# Nanobody mutations at a helical site on a DUF2524 protein

The site on this DUF2524 family protein from Gracilibacillus poses a problem of mixed chemistry. Its largely helical surface interleaves aspartates and glutamates with leucines, an isoleucine, aromatic rings and arginines. A binder must cover nonpolar groups without stripping water from nearby charges and leaving them unpaired.

Target sequence: MTTRESLEHLLAEGNQIIEQAEEQLQMSNRNHFHMNEDYTNAHLELEQLSEDIDRMMRSANHQQKEQLHRFQLVVREKLNDMILDEVDVTRFE

Starting nanobody sequence: QVQLVESGGGMVQPGGSLRLSCAASGFIFSLYRMSWVRRAPGKGPEWVSTIKTSSGGTSYADSVKGRFTISRDNAKNTLYLQMNSLKPEDTALYYCTAVGVTWTGSGYTIEFYWGQGTQVTVSS

Co-folded model of the target and the binder:
């Protein structure tokens, strides 16, 4: 069963991971994106966070699942941008 | 079933303005990076503008910077392109495109979609 404490800890740690990813994405939005260790670590931590949310959701009640779903959308928005920055999506031929 | 439906094209005089819309369905709109691409008569596709999913990142081709503004409304599943100070060279079929990540149990795939286009004609 997902406890209030475990949910609160996941959300608190998750927000820190999201903030680190946002910082890397903002750097990526500037003219000179260079994939480096900080970017790669932020990406990997977001992937781990997404998996942790999926695990917690399995034992969550309805209200907790709703919170986790909204949180997962934020995580996936950042993951999608990080993945797409790494892929050449600017070619239109 | 994914659909991207552009609208708002038309004929306008040089210096005029138009606002294009792209209605999206069949995917979670907020998770997709959206772009405008145009094709002028007799030419290949030219990227115009892109808006990212979460970080607010927008980008523009040099030929349209300062004149065009891309935006999105995730609640309405709609992408916009505000085009000001239009020039004859902006005449083209304007396409809405979407690219996103679809997650599977063990990985992901990259999905790429195009609309049918809306015609913009700038002439005196």
């Amino acid at each position: 069963m997902t406890t209030r404490e475990s949910l609160e800890h996941l959300l608190a740690e998750g927000n820190q991971i999201i903030e680190q990813a946002e910082e890397q994405l903002q750097m990526s939005n500037r003219n000179h994106f260079h994939m480096n260790e900080d970017y790669t670590n932020a990406h990997l931590e977001l992937e781990q966070l997404s998996e942790d949310i999926d695990r917690m959701m399995r034992s969550a009640n309805h209200q907790q699942k709703e919170q986790l779903h909204r949180f997962q959308l934020v995580v996936r928005e950042k993951l999608n941008d990080m993945i797409l920055d790494e892929v050449d999506v600017t070619r239109f031929e | 079933q994914v659909q991207l439906v552009e609208s708002g094209g038309g004929m306008v005089q040089p210096g005029g303005s138009l606002r294009l819309s792209c209605a999206a369905s069949g995917f979670i709109f907020s998770l997709y990076r959206m772009s405008w691409v145009r094709r002028a008569p007799g030419k290949g596709p030219e990227w115009v503008s892109t808006i990212k999913t979460s970080s607010g990142g927008t980008s523009y081709a040099d030929s349209v910077k300062g004149r065009f503004t891309i935006s999105r409304d995730n609640a309405k599943n709609t992408l916009y392109l505000q085009m000001n100070s239009l020039k004859p060279e902006d005449t083209a079929l304007y396409y809405c495109t979407a690219v996103g990540v679809t997650w599977t149990g063990s990985g992901y795939t990259i999905e790429f979609y195009w609309g049918q286009g809306t015609q913009v004609t700038v002439s005196s």

Residues are numbered sequentially along each chain, not by an antibody scheme. All structures and binding effects were computed, and none was tested by experiment. Each mutant was built on and compared with the current lead, initially the starting nanobody, and only predicted improvements were carried forward.

## 1. R33Q

Swapping in R33Q left predicted binding about level with the current lead. In CDR1, Arg33 had formed salt bridges with target Asp81 and Asp85. Glutamine gave these up but still hydrogen-bonded to Asp81 and lay against target Leu84, suggesting that a neutral partner could suffice here.

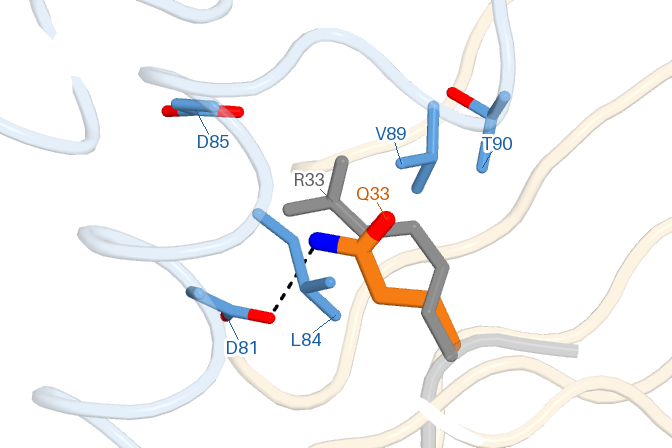
R33Q near target Asp81, Leu84 and Asp85, with the old side chain in gray, the new one in orange and target residues in blue. Each close-up shows one of several predicted models, with close polar atoms joined by dashes; the text counts only contacts that most of the models share.

## 2. K52R

When we introduced K52R, modelled binding held steady. At this CDR2 position, arginine reproduced lysine's hydrogen bond to target Asn29 and its salt bridge with target Asp85, which probably made the two cations interchangeable in this setting.

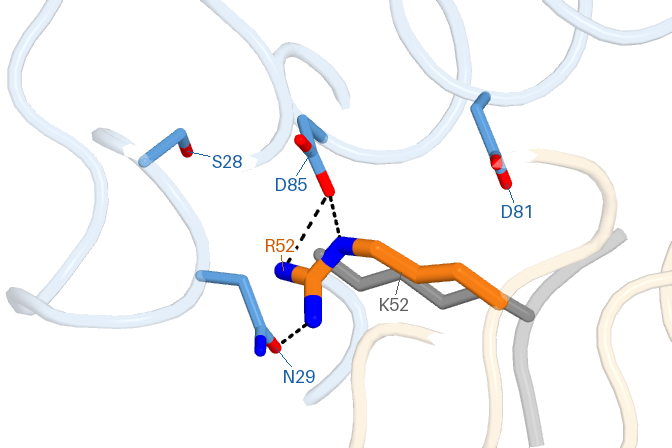
K52R with target Asn29, Asp81 and Asp85.

## 3. T53V

Predicted binding under T53V was preserved. Replacing the hydroxyl of this CDR2 threonine with a methyl removed side-chain hydrogen bonds to target Asp81 and the Glu77 backbone. Valine packed against both residues and kept the backbone bond to Asp81, apparently an even exchange.

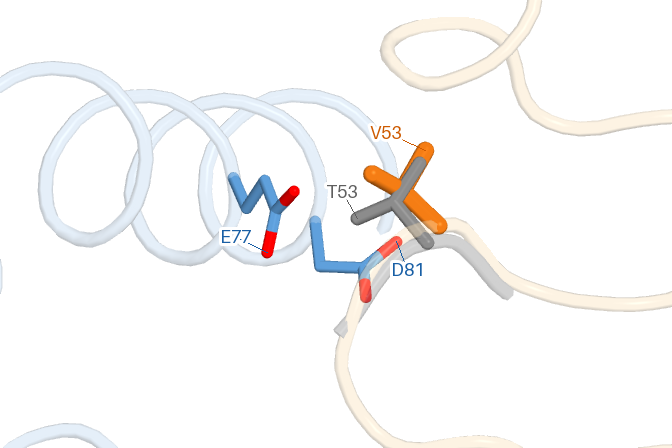
T53V beside target Glu77 and Asp81.

## 4. S54N

The S54N mutant kept its predicted affinity. Ser54 in CDR2 had hydrogen-bonded to target Asp81 and rested against Glu77 and Lys78, whereas asparagine only grazed them. Neighbouring binder residues also lost hydrogen bonds, so the contacts did not explain the tolerance.

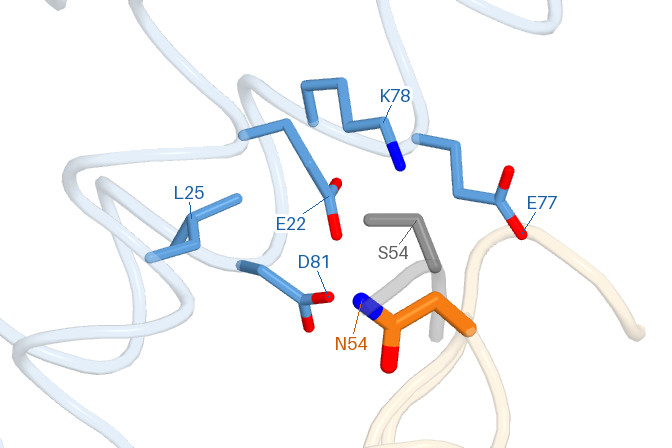
S54N among target Glu22, Glu77, Lys78 and Asp81.

## 5. T53L

Taking on T53L brought a predicted improvement in binding. Leucine traded threonine's hydrogen bonds for packing across target Glu77, Asn80 and Asp81. Nearby, binder Ser54 gained hydrogen bonds to target Glu77 and Lys78, and binder Ser55 gained one to Asp81. Longer reach and this rearranged network may explain why leucine helped where valine had not. The mutant became the current lead.

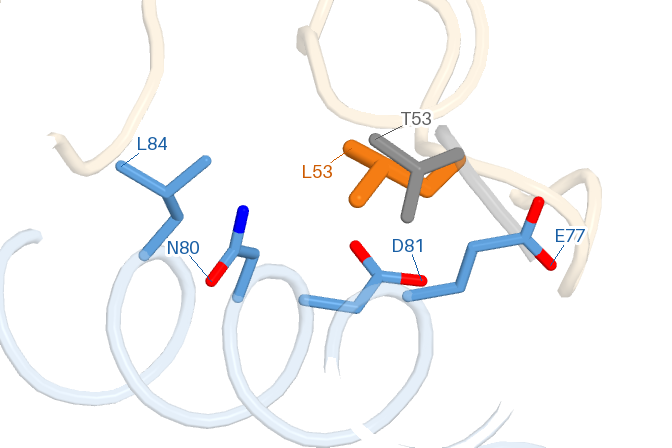
T53L with target Glu77, Asn80 and Asp81.

## 6. K52R

With K52R swapped in alongside T53L, the nanobody ended up a weaker predicted binder. Arginine kept the salt bridge with target Asp85 but hydrogen-bonded to the backbone of target Leu25 instead of to Asn29. The Asn29 bond had survived when this mutation was tolerated earlier, making its loss a plausible cause.

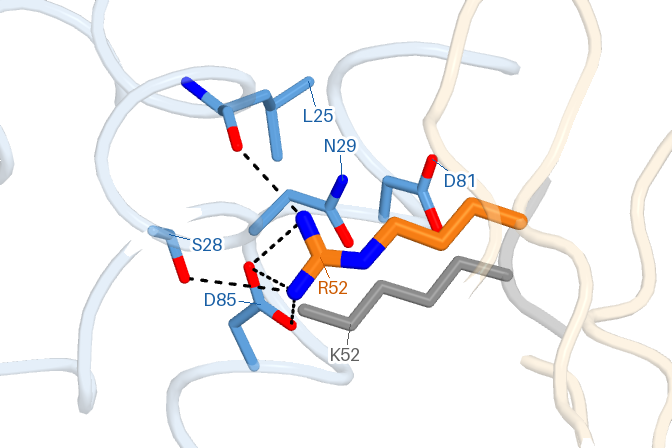
K52R near target Leu25, Asn29, Asp81 and Asp85.

## 7. F112E

On introducing F112E, we saw tighter modelled binding. Neither side chain at this CDR3 position held a persistent target contact, and binder Trp103 lost its hydrogen bond to target Asn80, so direct contacts did not account for the gain. Longer-range attraction to target Arg91 was one possibility. F112E joined T53L in the current lead.

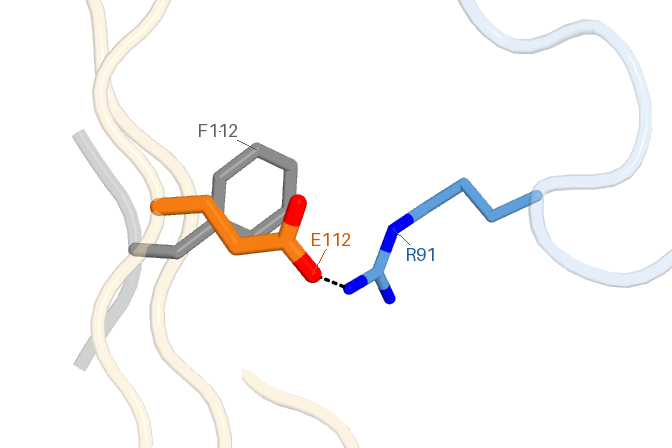
F112E and target Arg91.

## 8. R33Q

Computed binding under R33Q was impaired in this background. Arg33 by now paired with target Asp81, Asp85 and Asp88 and hydrogen-bonded to the Asp81 backbone. Glutamine retained only packing against target Leu84, and binder Leu31 lost its contacts too. Unlike in the first mutant, no bond from position 33 to the acidic cluster remained, which may explain the different result.

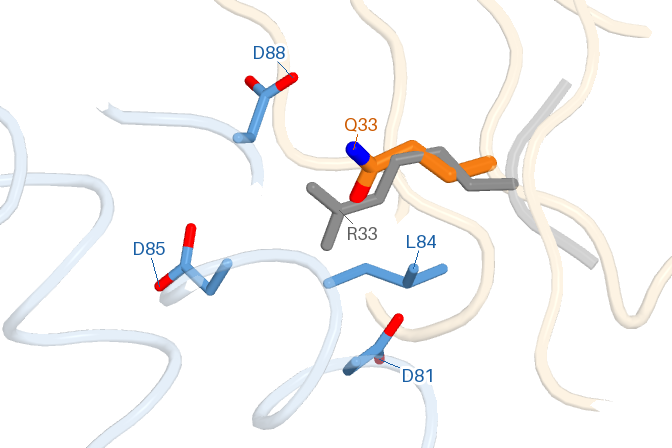
R33Q facing target Asp81, Leu84, Asp85 and Asp88.

## 9. K52Y

The K52Y mutant lost predicted affinity. Tyrosine merely brushed the surface, forfeiting lysine's hydrogen bond to target Asn29 and salt bridge with Asp85. A bulky neutral ring seemed a poor substitute for a flexible cation between these polar partners.

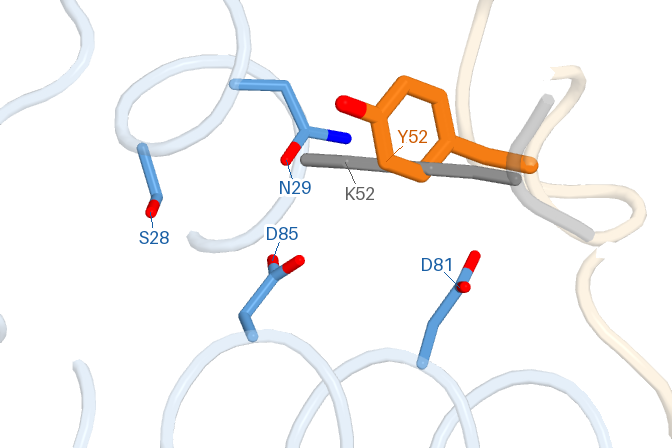
K52Y beside target Asn29, Asp81 and Asp85.

## 10. T97Y

Adopting T97Y produced no appreciable change in predicted binding. Thr97, at the base of CDR3, had lacked a stable contact, while tyrosine reached target Phe92. Aromatic rings often pack favorably together, but this pairing apparently offered no net benefit, and threonine was retained.

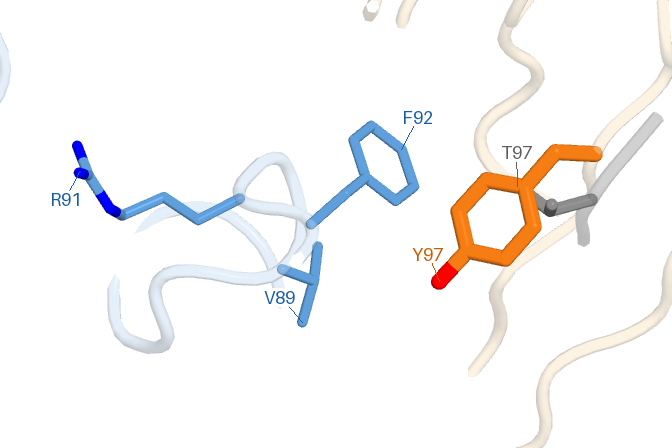
T97Y near target Val89, Arg91 and Phe92.

## 11. S54Q

Swapping in S54Q gave a weaker binder in the model. Glutamine still lay against target Glu77 but lost serine's hydrogen bonds to Glu77 and Lys78, while binder Leu31 and Leu53 also shed contacts. Since asparagine had earlier dropped serine's bonds without penalty, the wider disturbance may have mattered more.

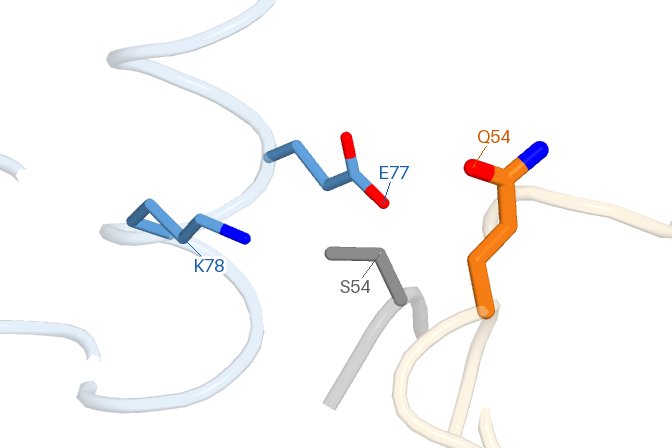
S54Q with target Glu77 and Lys78.

## 12. L31I

When we introduced L31I, predicted binding loosened. Both isomers at this CDR1 position packed against target Arg76 and Glu77 and made a backbone hydrogen bond to Asn80. Branching nearer the backbone might have strained the loop, but the contacts revealed no cause.

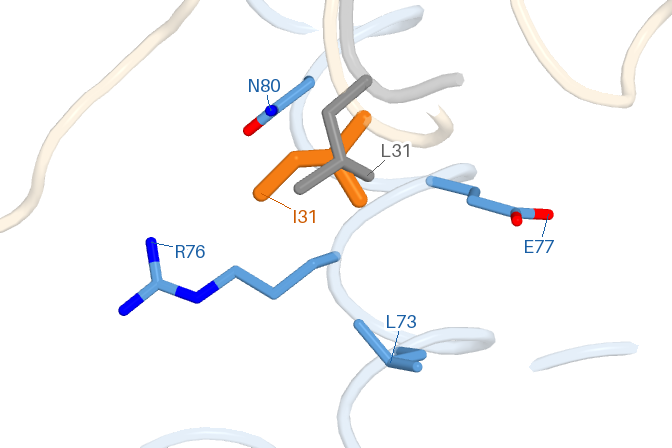
L31I beside target Arg76, Glu77 and Asn80.

## 13. G57Y

Modelled binding under G57Y was preserved. Gly57 in CDR2 had scarcely reached target Asn29, whereas tyrosine rested on it and hydrogen-bonded to its backbone. Binder Ser55 meanwhile lost bonds to target Gln26 and Asp81, perhaps cancelling the benefit.

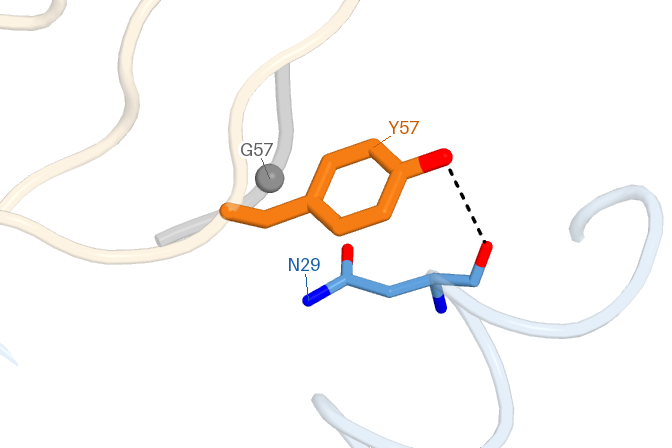
G57Y and target Asn29.

## 14. E112D

The E112D mutant kept its computed affinity. Aspartate formed a salt bridge with target Arg91, where glutamate had made no lasting contact. The tie suggested that negative charge in this region mattered more than a particular ion pair, and glutamate stayed.

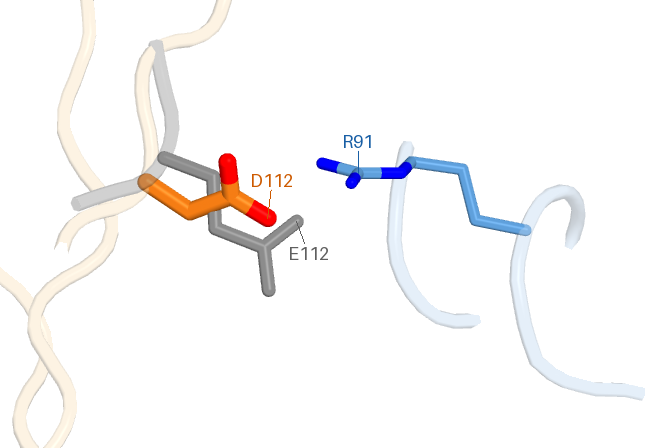
E112D and target Arg91.

## 15. L31D

Taking on L31D resulted in better predicted binding. Aspartate gave up leucine's contacts with target Arg76, Glu77 and Asn80 and formed no stable replacements, and binder Leu53 lost contacts as well. Elsewhere, binder Arg33 added contacts with target Leu84 and Asp85, and binder Ser35 met target Phe92. The nanobody may have settled differently, although the local contacts did not explain the gain. L31D was added to the current lead.

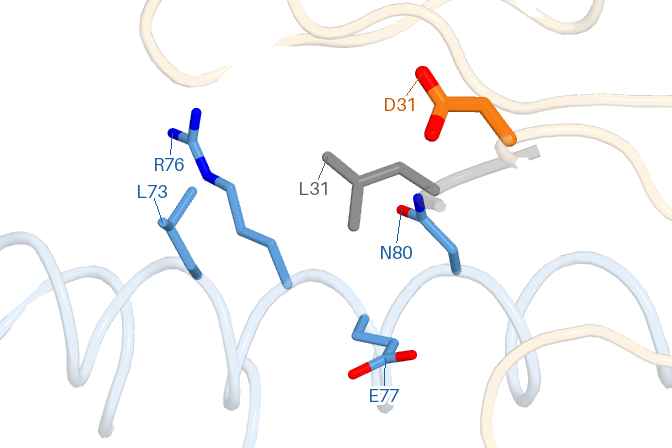
L31D near target Arg76, Glu77 and Asn80.

## 16. R33H

With R33H swapped in, the nanobody was predicted to bind much like the current lead. Histidine lost arginine's salt bridges but hydrogen-bonded to target Asp81 and packed against it and Leu84, while binder Trp47 gained contact with target His32 and Phe33. Together with both glutamine mutants, this suggested that bonding to Asp81 mattered more than positive charge itself. Arginine was retained.

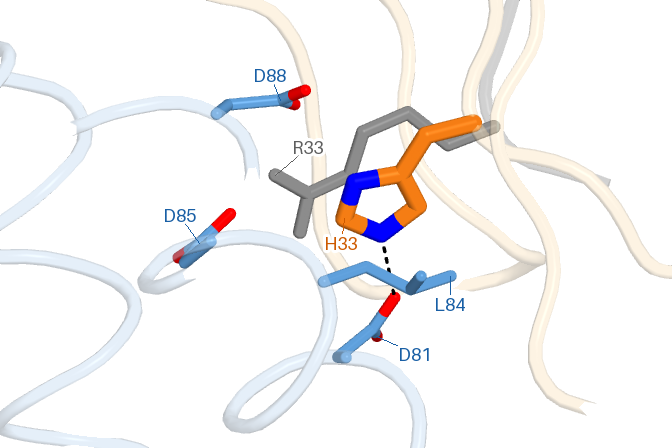
R33H facing target Asp81, Leu84, Asp85 and Asp88.

## 17. S54F

Introducing S54F tightened predicted binding. Phenylalanine surrendered serine's hydrogen bond to target Asp81 but spread across Glu77, Asn80 and Asp81. Binder Ser55 and Trp47 also gained packing with target Leu25 and Phe33, respectively. A broad ring may have covered the carbon-rich parts of this polar surface better than the amides tried in earlier backgrounds. The mutant became the current lead.

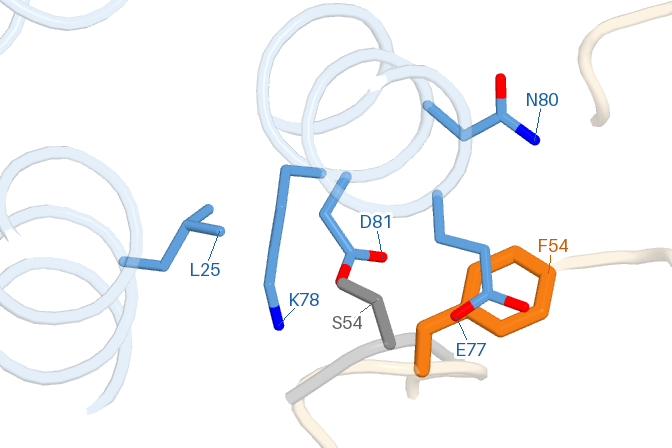
S54F with target Leu25, Glu77, Asn80 and Asp81.

## 18. V99T

Predicted binding under V99T was severely impaired. Val99 in CDR3 had packed against target Leu84 and Arg91. Threonine kept the Leu84 contact and hydrogen-bonded to Arg91, but binder Arg33 lost its bond to the target Asp81 backbone, and binder Ser35 parted from target Phe92. Because the two side chains are similar in shape, the cost of burying a hydroxyl beside Leu84 was a likely contributor. Valine stayed.

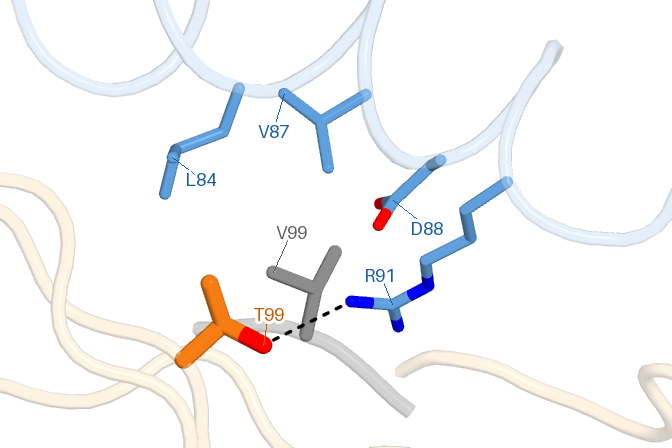
V99T among target Leu84, Val87, Asp88 and Arg91.

## The resulting design

The best design overall was L31D+T53L+S54F+F112E. It was predicted to bind far better than the starting nanobody, with moderate confidence in the modelled interface.

Final sequence: QVQLVESGGGMVQPGGSLRLSCAASGFIFSDYRMSWVRRAPGKGPEWVSTIKLFSGGTSYADSVKGRFTISRDNAKNTLYLQMNSLKPEDTALYYCTAVGVTWTGSGYTIEEYWGQGTQVTVSS

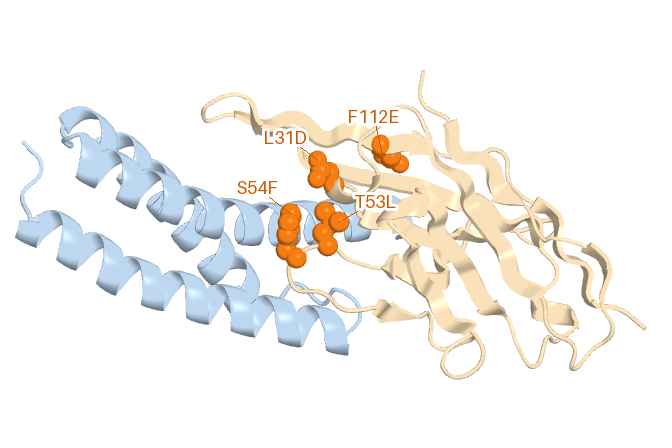
The whole final complex, with the target in pale blue, the binder in pale orange and side chains that differ from the start as orange spheres.

## What this target asks of a binder

The predictions favored a nonpolar CDR3 surface next to polar anchors. Binder Val99, Val101, Trp103, Tyr108 and Ile110 together covered target Leu79, Ile83, Leu84 and Val87, while framework Val37 and Trp47 met target Phe92. Of these binder positions only 99 was varied, and it strongly preferred valine to polar threonine.

Among the anchors, binder position 33 appeared to need a hydrogen bond to target Asp81, which arginine supplied consistently and histidine could also provide. Position 52 was best served by lysine linking target Asn29 and Asp85. The models also favored leucine at 53, phenylalanine at 54, either acidic residue at 112 near target Arg91, and aspartate at 31, although neither Asp31 nor Leu53 held a steady contact in the final complex.

The predictions argued against threonine at 99, tyrosine at 52, glutamine at 54 and isoleucine at 31. They also warned against trusting a mutation across backgrounds, since glutamine at 33 and arginine at 52 were tolerated at first and became liabilities once other positions had changed.